# Mutating a minibinder against a polyketide cyclase

The target is a polyketide cyclase from Actinomycetes.

Target sequence: MLIMKGSYDVEAQSPAACERIWALLVDASSWPKWGTVDELMPERSANISDDGHDGVGAVRAFRTGRVVTSERIVELEPCRLFAYVDAENPYLRDYRAEIRLSPAAAGGTSIRWHGTYEVAFGVHLFMRPLMNRTMRRMVEGLARAA

Starting binder sequence: SLIKDDEKRAEKIAKLLDKRDNPNLYFIIIEAKIEGGFEGPEGTKKVIDVLEKFLEEHKDKLDDMDDEDLEKALEKALEKLINQ

Predicted structure:
């Protein structure tokens, strides 16, 4: 099977302090409220926090349209780095994403969301534009919600 | 590797899909390609051919169809490819 690589790298600026953005990132129940995922699937999730403070090892499952995916948090540096990999994904292989927070030049917080993945040949023609569209909306939603 | 023309055709298709702002259209295409076993450049070209025909046939209706009707119509077009 021939495998193709893909990636996205999106940015947004938020007037919010990094702590507000971080609180959203570690709270799985918030993601459908600001992101492009439709609902959190608790029965497909594991080790998620009851009080919105998910840690390394948490697996968070979301439905988007007809597709369910889950992600595992693998690295956290509060207000600096939120990194995850896919735990279950019907289309992607070796997916890793990093969300980095830094001070914005105009004040507030700059958010960079960068991910890499592998997909089957031919699927990349549709997965790359889908991922770019999705992740731009995700980072802009996060920036706006904080 | 894909022929450059096929890549440009896929890019045009993706732009049209993005106008609907409905990720299920992408998921339907991706699932059909995977489930149908349309591997390599030849299989990819078959999927692109069906999608172009589908979008041309529906171009006057695309703005008016609701998401569920459009999804069902797209699934039907791709099911014909899989079953042949």
């Amino acid at each position: 099977m021939l495998i193709m690589k893909g990636s996205y790298d999106v940015e947004a600026q938020s007037p919010a302090a990094c702590e507000r953005i971080w609180a959203l990132l570690v709270d799985a129940s918030s993601w459908p409220k600001w992101g492009t995922v439709d609902e959190l699937m608790p029965e497909r999730s594991a080790n998620i926090s009851d009080d919105g403070h998910d840690g390394v090892g948490a697996v968070r499952a979301f439905r988007t349209g007809r597709v369910v995916t889950s992600e595992r948090i693998v690295e956290l540096e509060p207000c600096r780095l939120f990194a995850y990999v896919d735990a279950e994904n019907p289309y992607l292989r070796d997916y890793r994403a990093e969300i980095r927070l830094s001070p914005a030049a105009a004040g507030g917080t700059s958010i960079r969301w960068h991910g890499t993945y592998e997909v089957a040949f031919g699927v990349h023609l549709f997965m790359r534009p889908l991922m770019n569209r999705t992740m731009r909306r995700m980072v802009e939603g996060l920036a706006r919600a904080a | 590797s894909l022929i450059k023309d096929d890549e440009k055709r896929a890019e045009k298709i993706a732009k049209l899909l993005d106008k609907r702002d409905n990720p299920n259209l992408y998921f339907i295409i991706i699932e059909a390609k995977i489930e149908g076993g349309f591997e390599g450049p030849e299989g990819t070209k078959k999927v692109i051919d069906v999608l172009e025909k589908f979008l041309e046939e529906h171009k006057d209706k695309l703005d008016d169809m609701d998401d569920e009707d459009l999804e069902k119509a797209l699934e039907k077009a791709l099911e014909k490819l899989i079953n042949q």

Structures and outcomes are computed rather than measured, with each effect drawn from comparing predicted interfaces.

## Round 1: Ile29→Pro and Gly40→Glu

Q: Binder Ile29, in helix 2, rests against target Phe126, while Gly40, in a loop, grazes target Phe121. What is the predicted binding outcome of Ile29→Pro with Gly40→Glu?

A: A reduction, so the starting design stays. Both positions keep their contacts, but binder Asn24 loses target Gly65 and Arg66. Proline may distort the helix, though this round cannot separate the mutations.

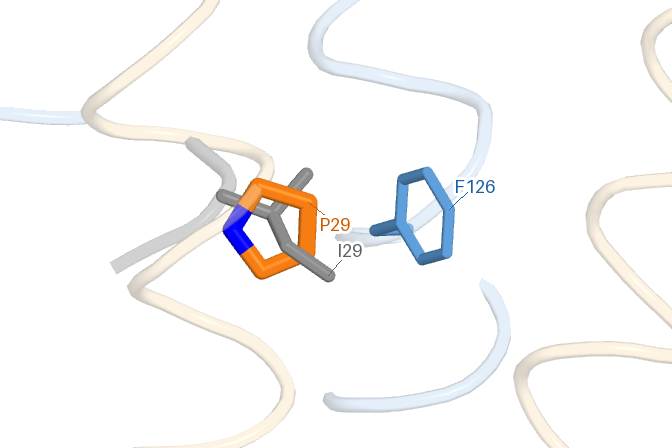
Ile29→Pro beside target Phe126, with the old side chain gray, the new one orange and target residues blue. The close-ups each come from a single predicted structure, whose polar contacts are dashed; the description keeps to bonds found in a majority of the models.

## Round 2: Ala14→Glu and Asp21→Ile

Q: Binder Ala14, in helix 1, touches target Pro129, and loop residue Asp21 forms salt bridges with target Arg133 and Arg137. Is Ala14→Glu with Asp21→Ile predicted to be better, worse or tied?

A: Far worse. Glu14 adds contact with Phe126 and a salt bridge to Arg133, but Ile21 has no steady partner, and Asn24 again loses its contacts. The new charge pair may not repay those lost, although either mutation could be responsible.

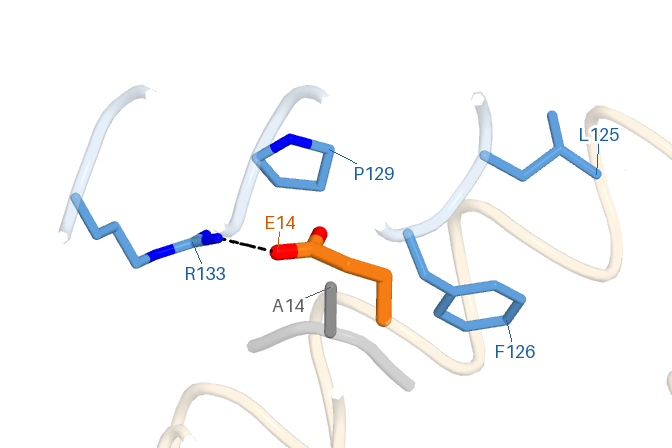
Ala14→Glu with target Phe126, Pro129 and Arg133.

## Round 3: Ile48→Ala

Q: Binder Ile48, in helix 3, only brushes target Leu125 and Phe126. Is Ile48→Ala predicted to strengthen or weaken binding?

A: To weaken it greatly. Ala48 has no steady target contact, and Asn24 disengages here too. So slight an original contact hardly explains the drop; isoleucine may also support the binder's own core.

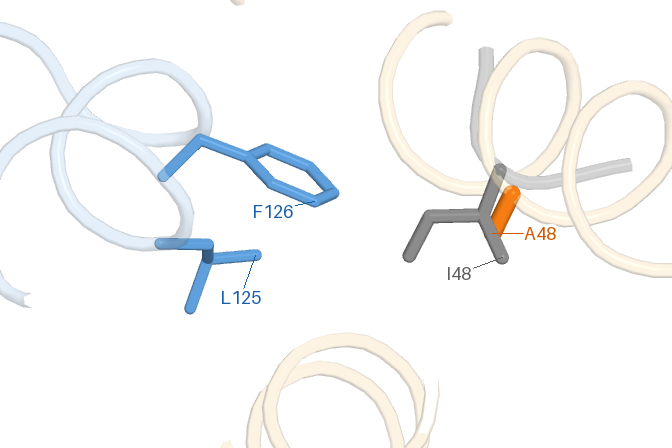
Ile48→Ala near target Leu125 and Phe126.

## Round 4: Ile13→Val and Tyr26→Arg

Q: Binder Ile13, in helix 1, meets target Phe126, and Tyr26, in helix 2, covers target Phe126, Pro129 and Leu130. Would you keep or drop Ile13→Val with Tyr26→Arg?

A: Drop it; predicted binding suffers badly. Val13 falls short of the target. Arg26 still touches Leu130 and hydrogen-bonds to the Phe126 backbone, but sits near the positive Arg133. Lost hydrophobic contact and charge repulsion could both contribute.

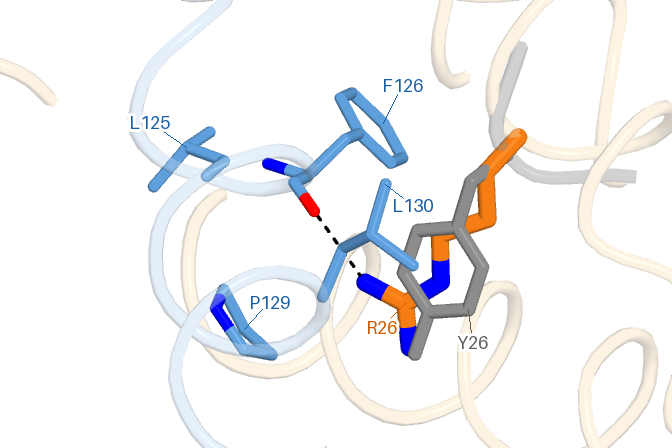
Tyr26→Arg with target Phe126, Pro129 and Leu130.

## Round 5: Gly40→Glu

Q: Binder Gly40 makes only glancing contact with target Phe121. How does Gly40→Glu alone stack up against the best design so far?

A: Ahead in predicted binding, so it is carried forward. Glu40 settles against Phe121, probably through the nonpolar part of its side chain, although binder Lys33 loses its hydrogen bond to that residue's backbone. This points to proline as the liability in round 1.

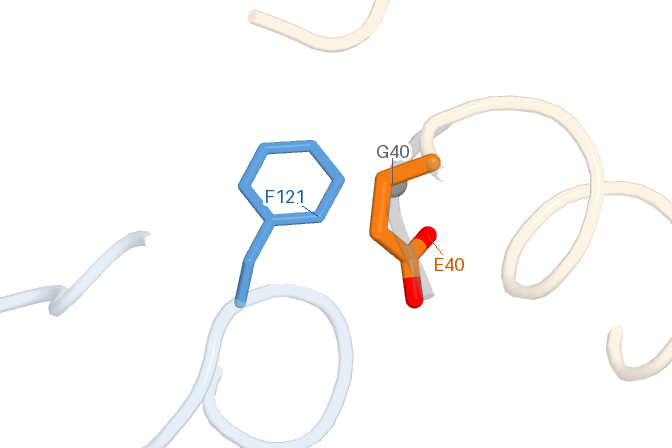
Gly40→Glu beside target Phe121.

## Round 6: Phe27→Thr

Q: Binder Phe27, in helix 2, lies against target Arg66, Val67, Tyr91 and Leu130. Does Phe27→Thr affect predicted binding?

A: It seems to: binding is expected to weaken sharply. Thr27 merely skims Leu130, and binder Asn24 loses its hydrogen bond to the Arg66 backbone. Threonine is probably too small and polar for this largely hydrophobic site.

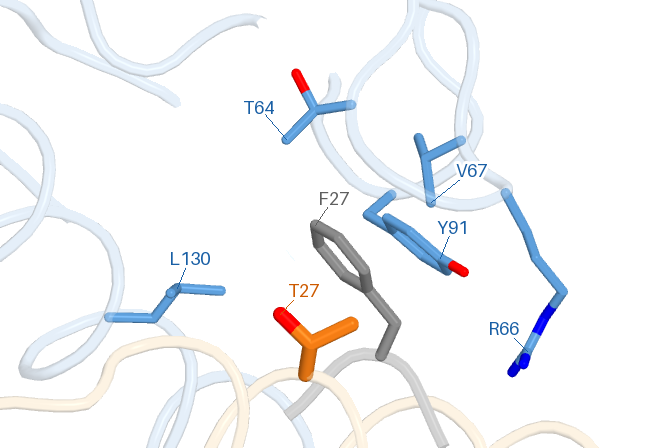
Phe27→Thr among target Arg66, Val67, Tyr91 and Leu130.

## Round 7: Asp18→Val

Q: Binder Asp18, in helix 1, forms a salt bridge with target Arg133. What is the predicted outcome of Asp18→Val?

A: A large reduction. Val18 makes no steady contact, and others disappear, including that of binder Glu40 with target Phe121. The negative charge likely helps hold helix 1 against the target.

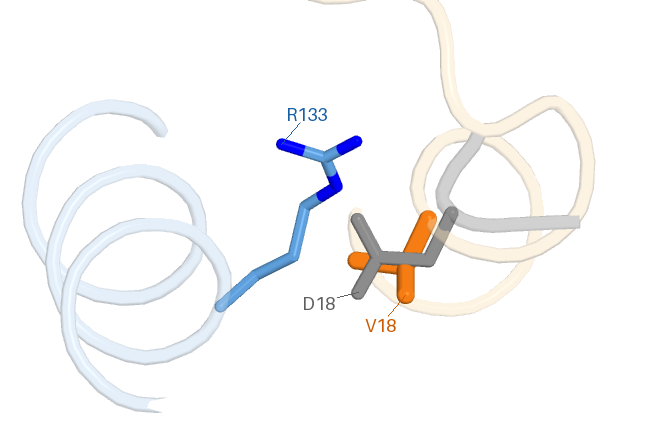
Asp18→Val near target Arg133.

## Round 8: Leu2→Glu

Q: Binder Leu2, at the start of helix 1, nestles against target Phe121 and Leu125. Would you tag Leu2→Glu as better, worse or tied?

A: Far worse, by prediction. Glu2 finds no steady partner, and binder Glu40 loses Phe121. A charged group is probably a poor substitute for leucine against this nonpolar patch.

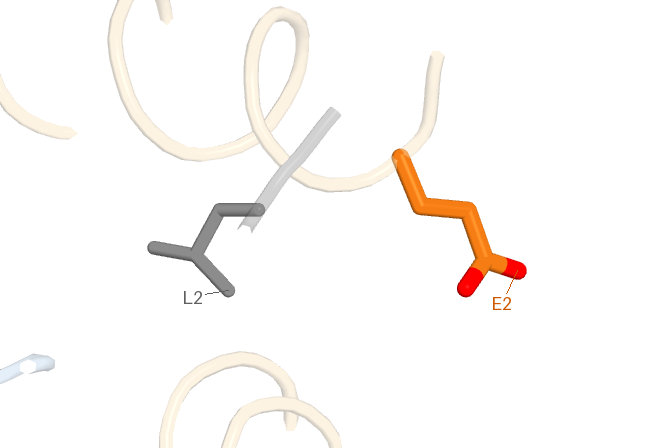
Leu2→Glu, with the old binder laid onto the new pose and no target residue close enough to draw.

## Round 9: Ile30→Phe and Lys33→Ile

Q: In helix 2, binder Ile30 touches target Tyr91, Val123 and Met127, while Lys33 touches target Gly122 and Val123. Is Ile30→Phe with Lys33→Ile predicted to strengthen or weaken binding?

A: To strengthen it, and both mutations are carried forward. Each position keeps its partners and adds Phe126, with Phe30 also reaching Leu130, which binder Phe27 gives up. Binder Glu39 gains target Met1 and Ala120, while Glu40 leaves Phe121. Fuller hydrophobic coverage is the likely reason, but neither mutation is tested alone.

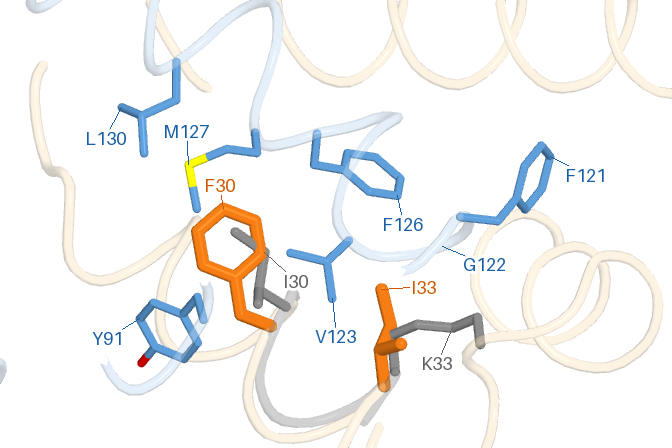
Ile30→Phe and Lys33→Ile with target Tyr91, Val123, Phe126, Met127 and Leu130.

## Round 10: Glu71→Ala

Q: Binder Glu71, in helix 4, forms a salt bridge with target Arg66. Would you keep or drop Glu71→Ala?

A: Either way; predicted binding hardly shifts, and Glu71 stays. Ala71 loses the bridge, which may be dispensable because binder Glu75 also pairs with Arg66.

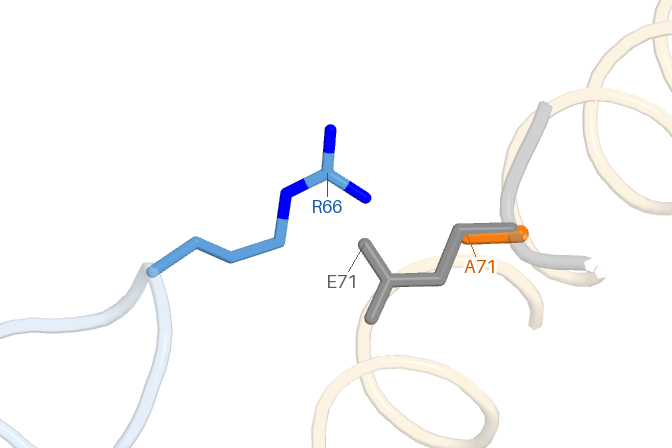
Glu71→Ala near target Arg66.

## Round 11: Phe27→Ile

Q: Binder Phe27 now contacts target Thr64, Arg66, Val67 and Tyr91. How does Phe27→Ile compare with the best design so far?

A: Roughly level in predicted binding, so it is not adopted. Ile27 retains only Val67. A sizeable nonpolar side chain may suffice where threonine did not, though the neighboring Phe30, absent in round 6, could also make this position more forgiving.

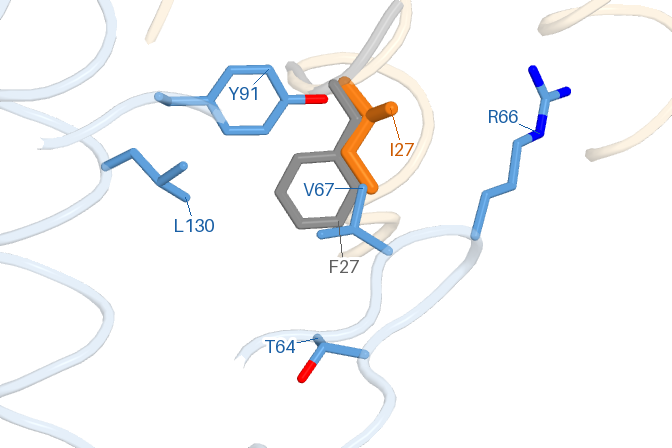
Phe27→Ile among target Thr64, Arg66, Val67 and Tyr91.

## Round 12: Phe27→Tyr

Q: Binder Phe27 still lies against target Thr64, Arg66, Val67 and Tyr91. Does Phe27→Tyr change predicted binding?

A: It doesn't appear to, and Phe27 remains. Tyr27 touches Val67 and Tyr91, with no hydrogen bond to the target. Both tolerated replacements keep Val67, suggesting that this hydrophobic contact matters more than the exact side chain.

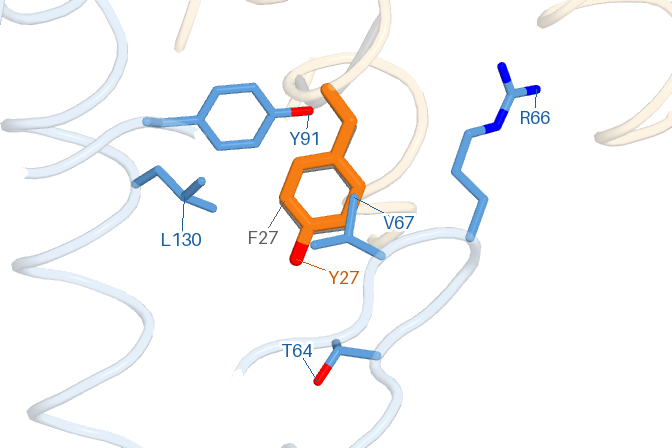
Phe27→Tyr among target Thr64, Arg66, Val67 and Tyr91.

## Round 13: Asp6→Tyr

Q: Binder Asp6, in helix 1, just reaches target Leu125. What outcome is predicted for Asp6→Tyr?

A: No meaningful shift, so Asp6 stays. Tyr6 lies against Phe121 and Leu125, but binder Ile48 loses target Phe126. The gain and the loss may cancel.

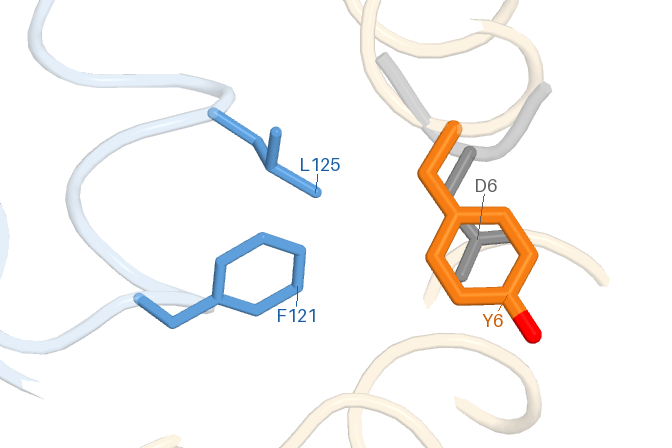
Asp6→Tyr beside target Phe121 and Leu125.

## Round 14: Ala10→Ile and Glu39→Met

Q: Binder Ala10, in helix 1, contacts target Leu125 and Phe126. Loop residue Glu39 touches target Met1 and Ala120, and its backbone hydrogen-bonds to that of target Gly122. Is Ala10→Ile with Glu39→Met better, worse or tied?

A: Predicted to be worse. Both positions keep their packing partners, but the backbone hydrogen bond goes, and binder Glu7 and Ile13 lose Leu125 and Phe126, respectively. Ile10 may crowd helix 1, or Met39 may shift the loop.

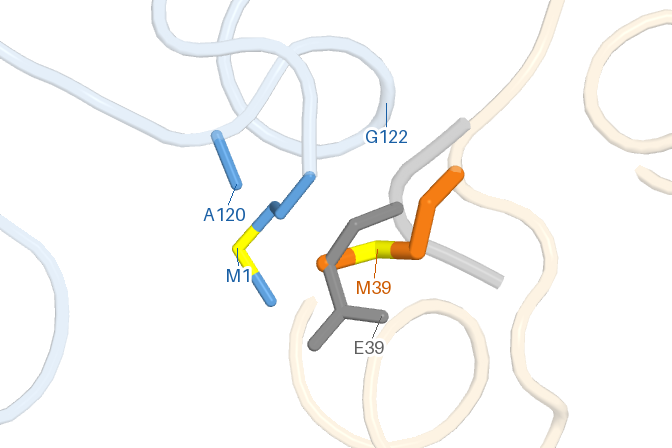
Glu39→Met with target Met1, Ala120 and Gly122.

## Round 15: Ile29→Phe

Q: Binder Ile29 sits against target Phe126. Should Ile29→Phe be expected to strengthen or weaken binding?

A: Weaken it. Phe29 still meets Phe126, but binder Glu31 loses its hydrogen bond to target Tyr91, and Ile33 leaves target Gly122. As with proline, the direct contact survives while others go, suggesting that this position helps seat helix 2.

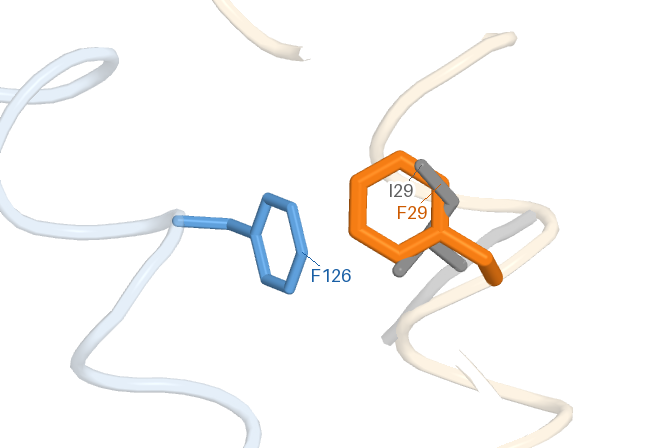
Ile29→Phe beside target Phe126.

## Round 16: Ile34→Met

Q: Binder Ile34, in helix 2, touches target Tyr91 and Val123. Would you keep or drop Ile34→Met?

A: Either way; predicted binding is about the same, and Ile34 stays. Met34 keeps both partners, so either nonpolar side chain seems to fit.

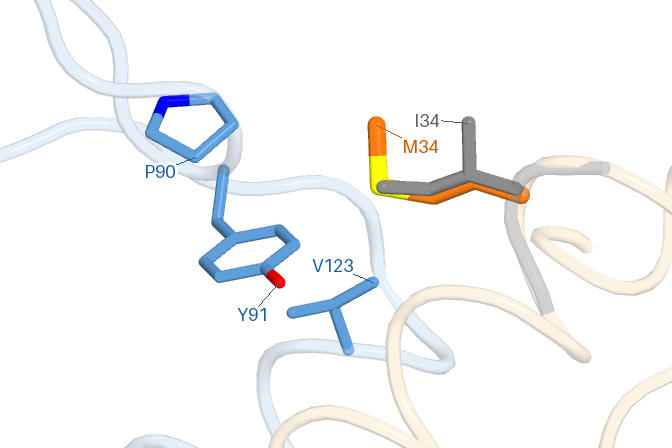
Ile34→Met with target Pro90, Tyr91 and Val123.

## The resulting design

The best design overall comes from round 9 and carries Ile30→Phe, Lys33→Ile and Gly40→Glu. It is predicted to bind far better than the start, with a confidently modelled interface.

Final binder sequence: SLIKDDEKRAEKIAKLLDKRDNPNLYFIIFEAIIEGGFEEPEGTKKVIDVLEKFLEEHKDKLDDMDDEDLEKALEKALEKLINQ

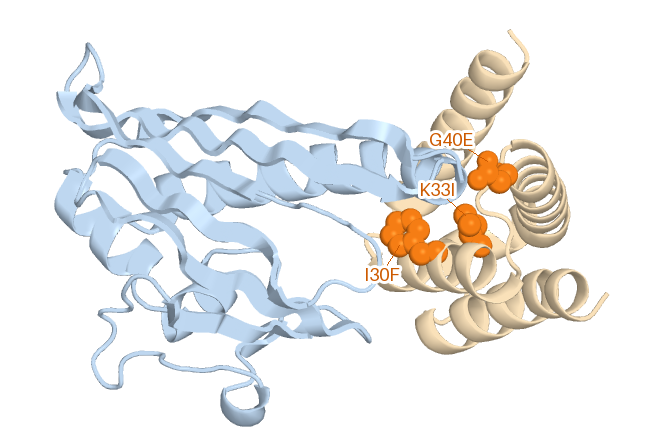
The final complex, with the target pale blue, the binder pale orange and side chains that differ from the start as orange spheres.

## What this target wants from a binder

The predictions favor hydrophobic coverage of the target helix running from Phe121 to Leu130, especially Phe126. Binder Ile13, Tyr26, Ile29, Phe30, Ile33 and Ile48 surround that ring, with Phe30 and Ile33 favored as a pair. Binder position 27 suits Phe, Tyr or Ile against target Val67, and position 34 accepts Ile or Met against target Tyr91 and Val123.

At the edges, the predictions favor acidic side chains at binder positions 18 and 21, facing target Arg133 and Arg137, though only Asp18 is tested alone. The Glu71 salt bridge appears optional. Glutamate is preferred to glycine at binder position 40, where it finally contacts target Met1 and Leu2.

They argue against shrinking binder Ile48, putting threonine at 27, or charging position 2, although binder Leu2 is no longer a steady contact in the final model. Phenylalanine at 29 is disfavored, as proline probably is. Arginine at 26 and the Ile10 and Met39 combination also warrant caution, on evidence from paired mutations only.